# Editing a minibinder against an ArnR1-like protein

Our target is the ArnR1-like winged helix-turn-helix domain-containing protein.

Target sequence: MKELDDLIEAEEIVLFMACQVLNYSLTARVPKKRITNKIRDMRPKYLRNAFKSLVSNGFLILHPSGRNPTYQLTRKGMKAGTILYNRKFGL

Starting binder sequence: SDEAELAEALAMLERSLRRATRRIRRNPGAPPEARRHLRQMMAEVQRAAEATVIDDKLHATYRAINHGHKVLVIIREYNRENGLPEEEEED

The predicted pose of the binder on its target:
Amino acid sequence: MKELDDLIEAEEIVLFMACQVLNYSLTARVPKKRITNKIRDMRPKYLRNAFKSLVSNGFLILHPSGRNPTYQLTRKGMKAGTILYNRKFGL
Amino acid sequence: SDEAELAEALAMLERSLRRATRRIRRNPGAPPEARRHLRQMMAEVQRAAEATVIDDKLHATYRAINHGHKVLVIIREYNRENGLPEEEEED
Repeated sequence: MKELDDLIEAEEIVLFMACQVLNYSLTARVPKKRITNKIRDMRPKYLRNAFKSLVSNGFLILHPSGRNPTYQLTRKGMKAGTILYNRKFGL
Repeated sequence: SDEAELAEALAMLERSLRRATRRIRRNPGAPPEARRHLRQMMAEVQRAAEATVIDDKLHATYRAINHGHKVLVIIREYNRENGLPEEEEED
């Protein structure tokens, strides 16, 4: 199972943006589009694979729901996203 | 272990709080959004202290850290936009 340092760039971008959209909440759930609308210049294949990887590696939870599945942070995802933010801004 | 994770997160929080507080003091003209995040940070610190379940402590601690990160970024961006010196970060 991947840890933060095993993530590829596409996975880091999606996780970072998921944290921003979800405001680091463990209870909030949002559709994929709320996250992907904030990500420009990434091809759909990379987005799909990144979401699948983040779910399978325990950073996100997918809530299947007919037309509009939603995503939620796990504690692992929240910790990783906190570290990513620190690194991204040199904090 | 959960206790080790909490200790690490609290160390991050201490650093984030110290830096955010200092940045606010040194930049009294910064946007009020920065002070709003500092207030939210302190509310989460209180929530973490009051929580009795370690998962709730961690949740509040990560939210606090991320509010502190936003203070630092808001002030950095404000200074950059207004031609003010960028403050140096500690390693």

Every structure and every effect here is a computed prediction, with no experimental confirmation.

## 1. K to Q at position 70

The binder bearing K to Q at position 70 is predicted to underperform the parent sequence, our best design so far. This helix 3 lysine only grazes target Q20 and Y85, yet with glutamine the binder cannot be placed reliably. Such faint contacts don't explain the loss.

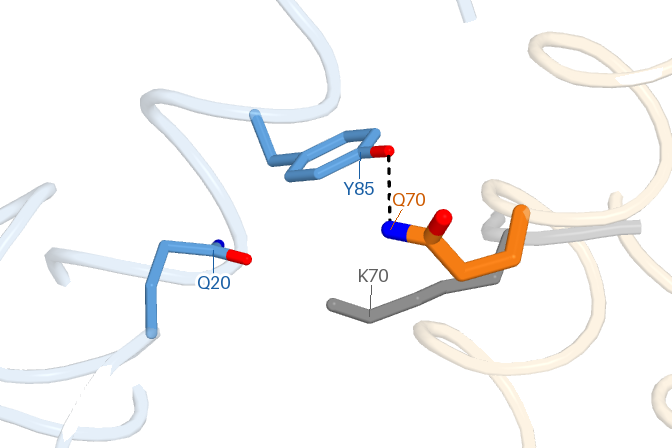
K to Q at position 70 near target Q20 and Y85, with the old side chain gray, the new one orange and target residues blue. Dashes in these pictures mark polar contacts in a single prediction; only those that persist from model to model count as bonds in the text.

## 2. D to E at position 2, L to G at position 84

The form with D to E at position 2 and L to G at position 84 is predicted to perform worse than the parent sequence. Binder D2, in helix 1, forms a salt bridge with target R75, while binder L84 sits in a loop without a lasting contact. No dependable complex emerges, and we cannot separate the longer acid from the more flexible loop.

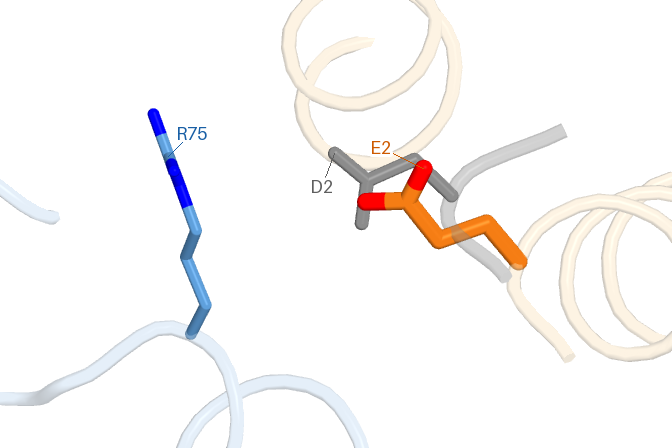
D to E at position 2, with target R75.

## 3. E to Q at position 8, R to I at position 76

With E to Q at position 8 and R to I at position 76, the computed result is a loss relative to the parent sequence. Binder E8 pairs with target K79, and binder R76 hydrogen-bonds to the backbone of target F89. Glutamine lacks the charge and isoleucine the side-chain donor, so either edit might explain why this variant's placement is uncertain.

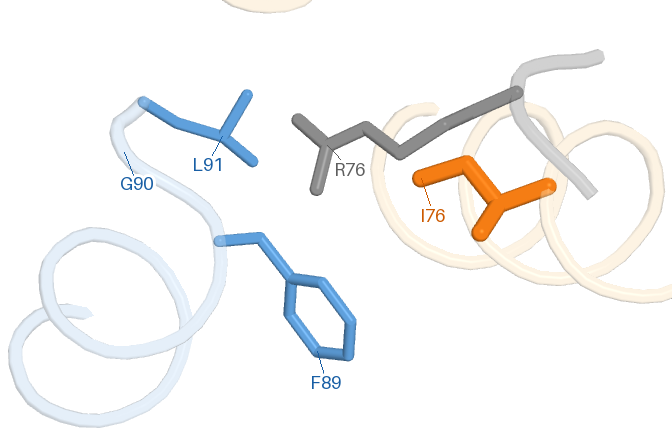
R to I at position 76, with target F89, G90 and L91.

## 4. V to L at position 73

For V to L at position 73, the predicted verdict is detrimental. In the parent sequence, this helix 3 valine nestles against target Y85, F89 and L91; with leucine, no convincing arrangement appears. Both are hydrophobic, which suggests that shape matters here.

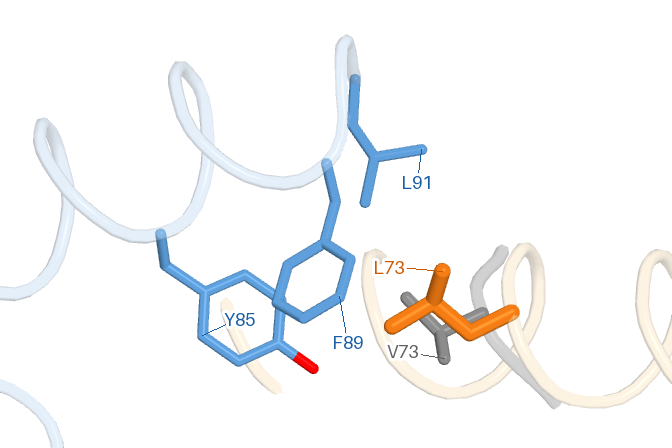
V to L at position 73, with target Y85, F89 and L91.

## 5. K to F at position 70

Take K to F at position 70: its computed standing is below the parent sequence. An aromatic ring replaces the lysine that brushes target Q20 and Y85, and the binding geometry becomes uncertain. Glutamine also removed the positive charge, a possible common cause.

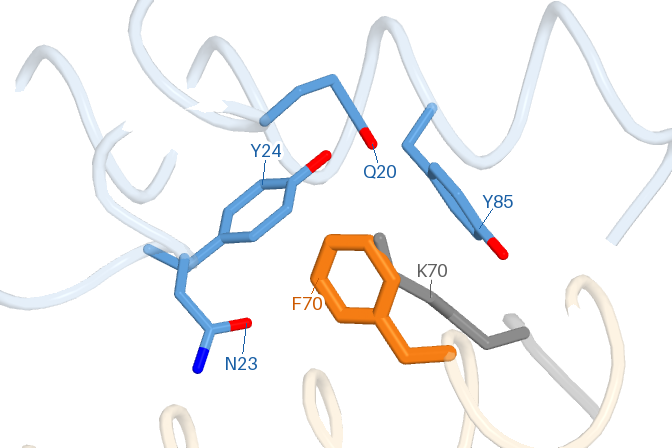
K to F at position 70, with target Q20, N23, Y24 and Y85.

## 6. R to P at position 15, Y to W at position 62

Modelled with R to P at position 15 and Y to W at position 62, the variant seems a weaker binder and has no reliable placement. In the parent sequence, R15 just reaches target L91, while Y62 rests against target M78, K79 and T82. Proline may disrupt helix 1, or tryptophan may crowd that patch.

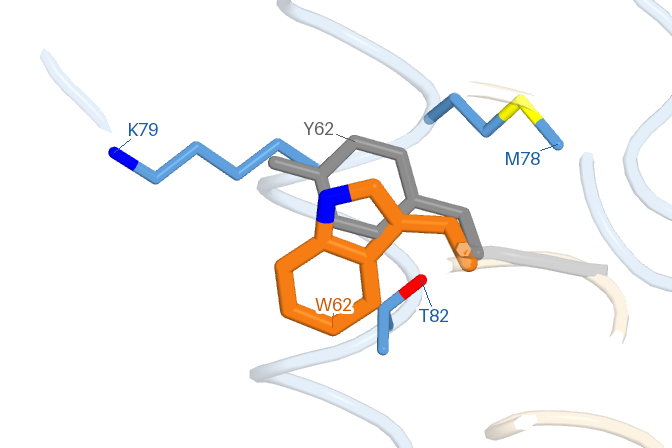
Y to W at position 62, overlaid on the parent sequence's pose, with target M78, K79 and T82.

## 7. N to D at position 66

The binder bearing N to D at position 66 is expected to underperform the parent sequence. Binder N66, in helix 3, lies against target Y24 and T82 and hydrogen-bonds to both. Aspartate trades a hydrogen-bond donor for a negative charge, which may upset this arrangement, though we have no trustworthy complex to inspect.

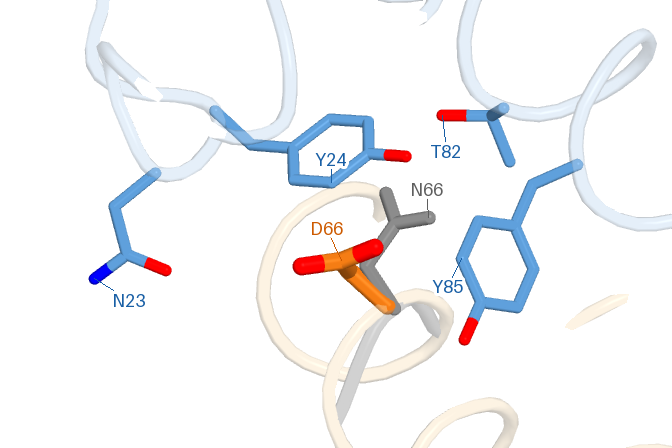
N to D at position 66, overlaid on the parent sequence's pose, with target N23, Y24, T82 and Y85.

## 8. D to K at position 55

The form with D to K at position 55 fares worse than the parent sequence in the prediction. Binder D55, in helix 3, forms a salt bridge with target R75. Lysine probably turns that attraction into repulsion, and the variant settles into no clear position.

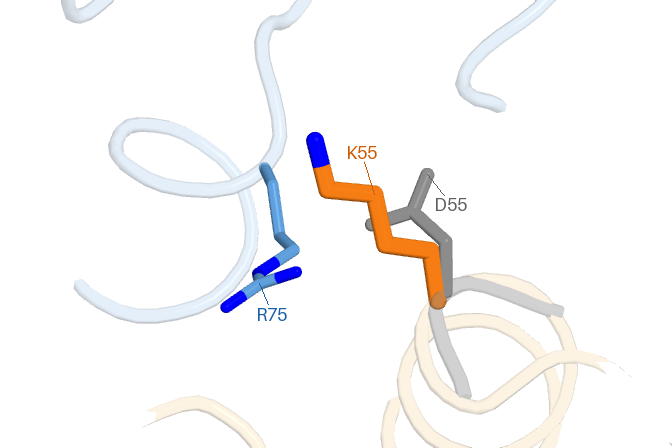
D to K at position 55, overlaid on the parent sequence's pose, with target R75.

## 9. H to L at position 69

We examine H to L at position 69, and the predicted result is parity with the parent sequence. The histidine touches target Y85, N86 and L91; leucine keeps the first two. Binder K70 now leans on target Y85, while binder R76 loses its bond to the backbone of target F89. These shifts may cancel, and we keep the starting sequence.

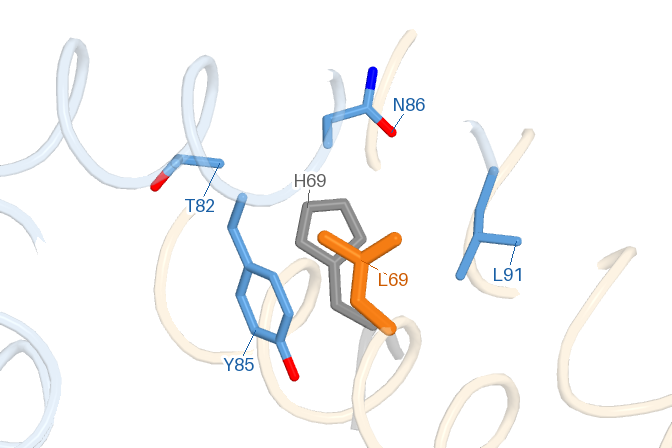
H to L at position 69, with target T82, Y85, N86 and L91.

## 10. H to T at position 59

For H to T at position 59, the computed verdict is strongly beneficial. This helix 3 histidine sits against target L26 and M78 and hydrogen-bonds to the L26 backbone. Threonine bonds to the backbone of target Y24 instead.

Notice what happens nearby: binder D55 meets target L26, binder Y62 meets target Y24, and binder R63 bonds to the backbone of target N23. In exchange, binder E5 leaves target K79, and binder N66 loses its bonds to target Y24 and T82. Removing the ring may let helix 3 fit more closely along the target's loop. This variant becomes the parent sequence.

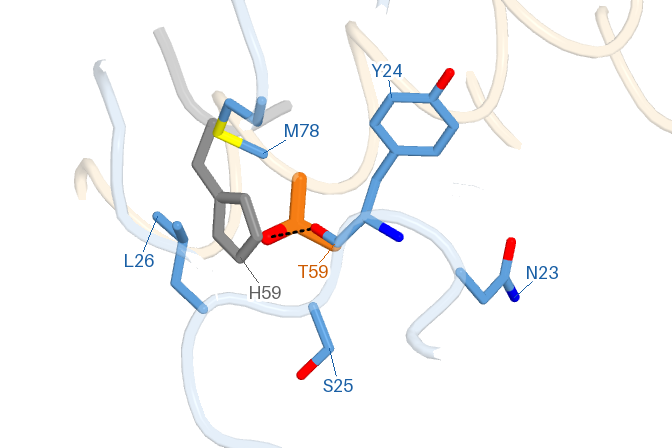
H to T at position 59, with target N23, Y24, S25, L26 and M78.

## 11. E to M at position 5

Take E to M at position 5: it roughly matches the parent sequence in predicted binding. In helix 1, a salt bridge to target R75 gives way to packing against the same residue. Binder N66 switches its hydrogen bonding from target Q20 back to Y24 and T82, and binder H69 bonds to target N86, but binder T59 and Y62 lose their contacts with target Y24. The trade looks even, and the edit is not carried forward.

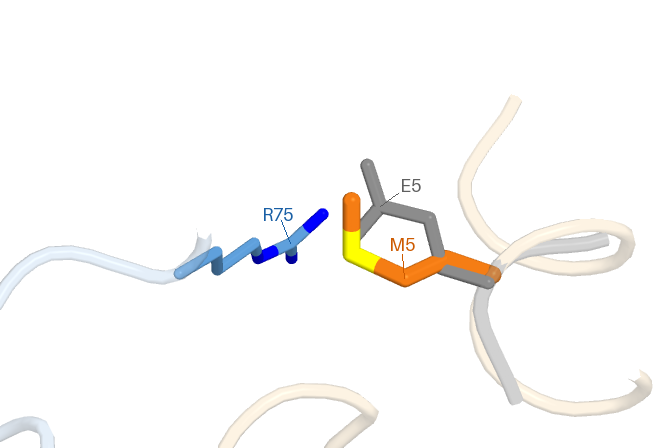
E to M at position 5, with target R75.

## 12. H to Q at position 69

The binder bearing H to Q at position 69 is predicted to outperform the parent sequence. The histidine packs against target T82, Y85, N86 and L91. Glutamine still touches target Y85 and L91, and hydrogen-bonds to target N86 and the T82 backbone. Binder E89, in a loop, also reaches target L91. A flexible amide seems to satisfy polar groups that leucine could not, and this edit joins the parent sequence.

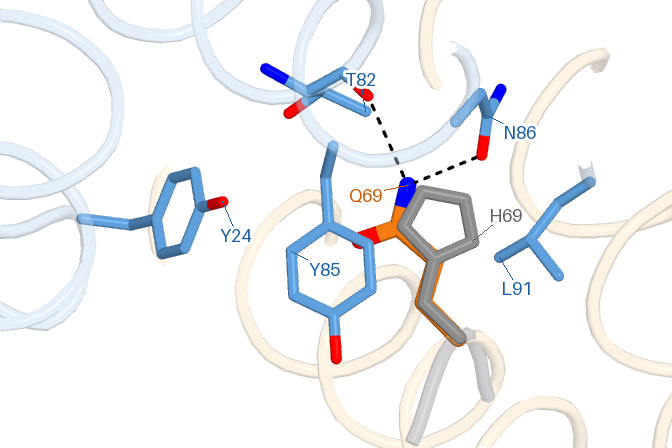
H to Q at position 69, with target Y24, T82, Y85, N86 and L91.

## 13. K to A at position 70

The form with K to A at position 70 is predicted to perform far worse than the parent sequence. Lysine skims target Q20 and Y85, and alanine skims only Y85. Binder E89 loses target L91, while binder R19, L58 and I65 pick up target L91, L26 and T82, respectively. These contacts don't account for so large a drop.

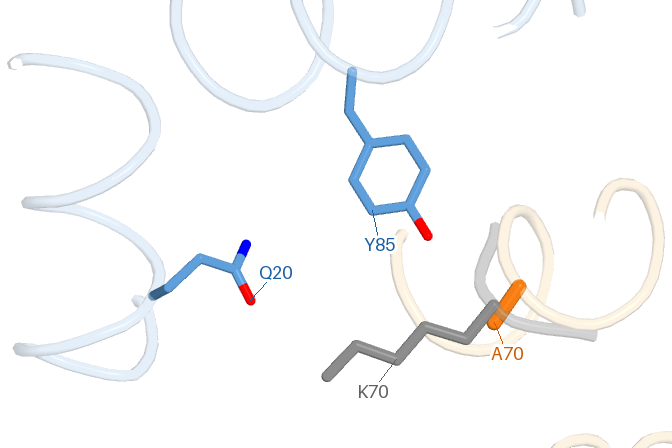
K to A at position 70, with target Q20 and Y85.

## 14. D to K at position 55, E to A at position 89

With D to K at position 55 and E to A at position 89, the computed result is a large loss relative to the parent sequence. Binder K55 still touches target L26 but has no salt bridge to target R75, and binder A89 lets go of target L91. Hydrogen bonds from binder T59 to target Y24 and binder N66 to target Q20 also vanish. The charge reversal hurt on its own earlier, making it a likely contributor, though alanine's share is unknown.

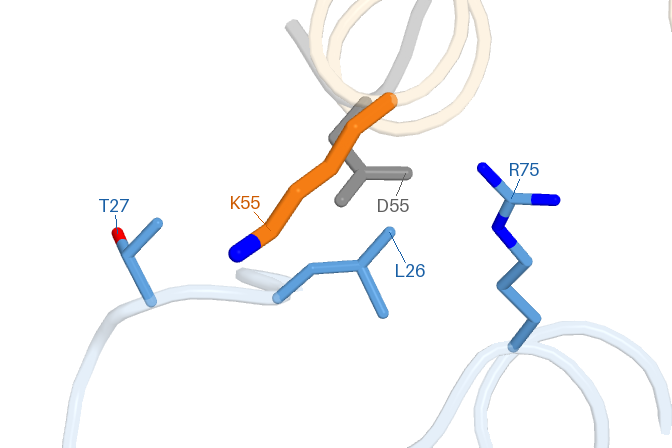
D to K at position 55, with target L26, T27 and R75.

## 15. D to I at position 55, Y to E at position 62

Modelled with D to I at position 55 and Y to E at position 62, the variant seems a far weaker binder. In the parent sequence, D55 engages target L26 and R75, and Y62 spans target Y24, M78, K79 and T82. Neither replacement holds a steady contact, and the binder sits differently. The lost salt bridge, the lost ring or both could be responsible.

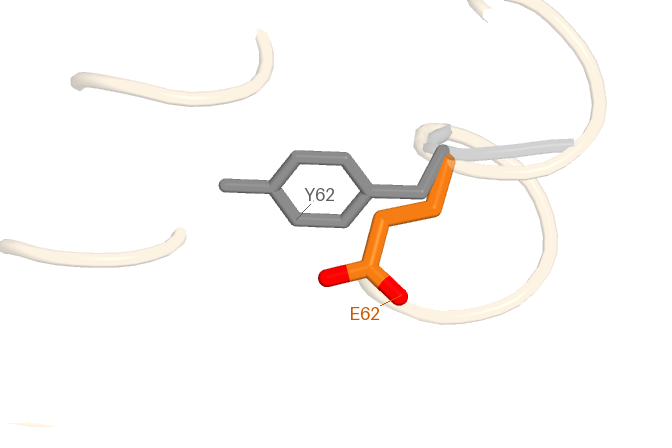
Y to E at position 62, with the old binder overlaid on the new pose and no target residue close enough to draw.

## 16. N to D at position 66

The binder bearing N to D at position 66 is predicted to perform like the parent sequence, which we keep. Both side chains bond to target Q20 and rest on target Y24. Binder K70 gains a bond to target Q20 and binder V73 meets target Y85, while binder E89 loses target L91. Why did this edit hurt before? Perhaps because the asparagine then had bonds to target Y24 and T82 to lose.

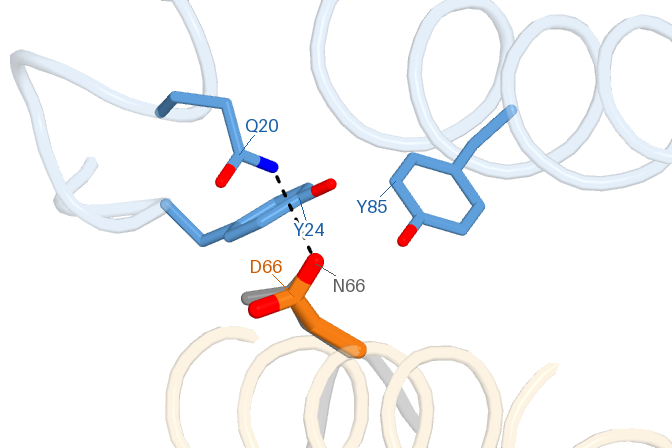
N to D at position 66, with target Q20, Y24 and Y85.

## 17. T to E at position 59, R to K at position 76

The form with T to E at position 59 and R to K at position 76 is predicted to perform better than the parent sequence. Where threonine bonds to the backbone of target Y24, glutamate lies along target S25 and L26 and bonds to the L26 backbone. Lysine gives up arginine's packing against target F89, keeps the backbone bond there and adds one to the backbone of target G90. Binder N66 loses its bond to target Q20, and binder E89 leaves target L91. The new backbone bonds may explain the gain, but we can credit neither edit alone, and both are carried forward.

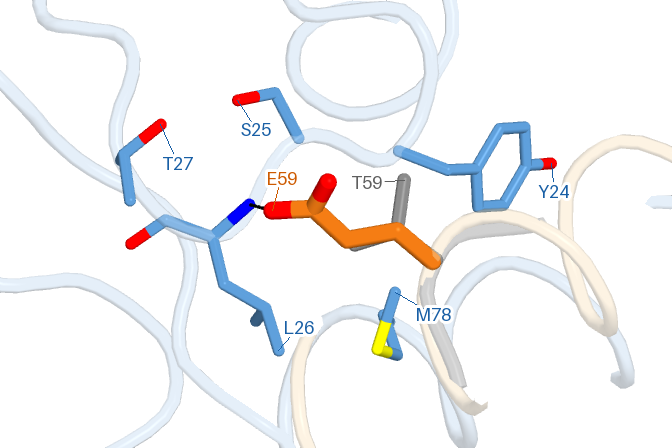
T to E at position 59, with target Y24, S25, L26, T27 and M78.

## What this target wants

Our best design carries H to E at position 59, H to Q at position 69 and R to K at position 76. It is predicted to bind far better than the start, with a confidently modelled interface.

Final sequence: SDEAELAEALAMLERSLRRATRRIRRNPGAPPEARRHLRQMMAEVQRAAEATVIDDKLEATYRAINHGQKVLVIIKEYNRENGLPEEEEED

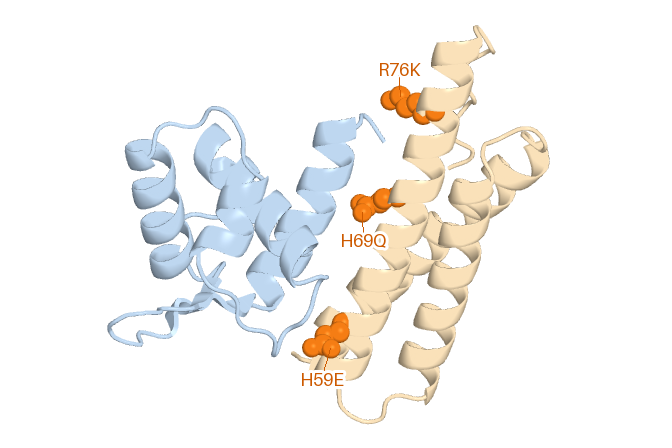
The whole final complex, with the target pale blue, the binder pale orange and side chains that differ from the start as orange spheres.

The predictions favor an interface carried by binder helix 3, with support from helix 1. Binder acids D2, E5 and D55 surround target R75, and binder E8 pairs with target K79, although position 5 tolerates methionine. Aromatic binder Y62 covers the central patch, while hydrophobic binder L72 and V73 meet the target's tail around L91.

They also favor side chains that hydrogen-bond to the target's backbone: threonine at binder position 59, or glutamate there together with lysine at 76, plus arginine at 63 and glutamine at 69. Asparagine is the safer choice at 66.

They disfavor a positive charge at binder position 55, leucine at 73, and every replacement tried for K70, however slight its contacts look.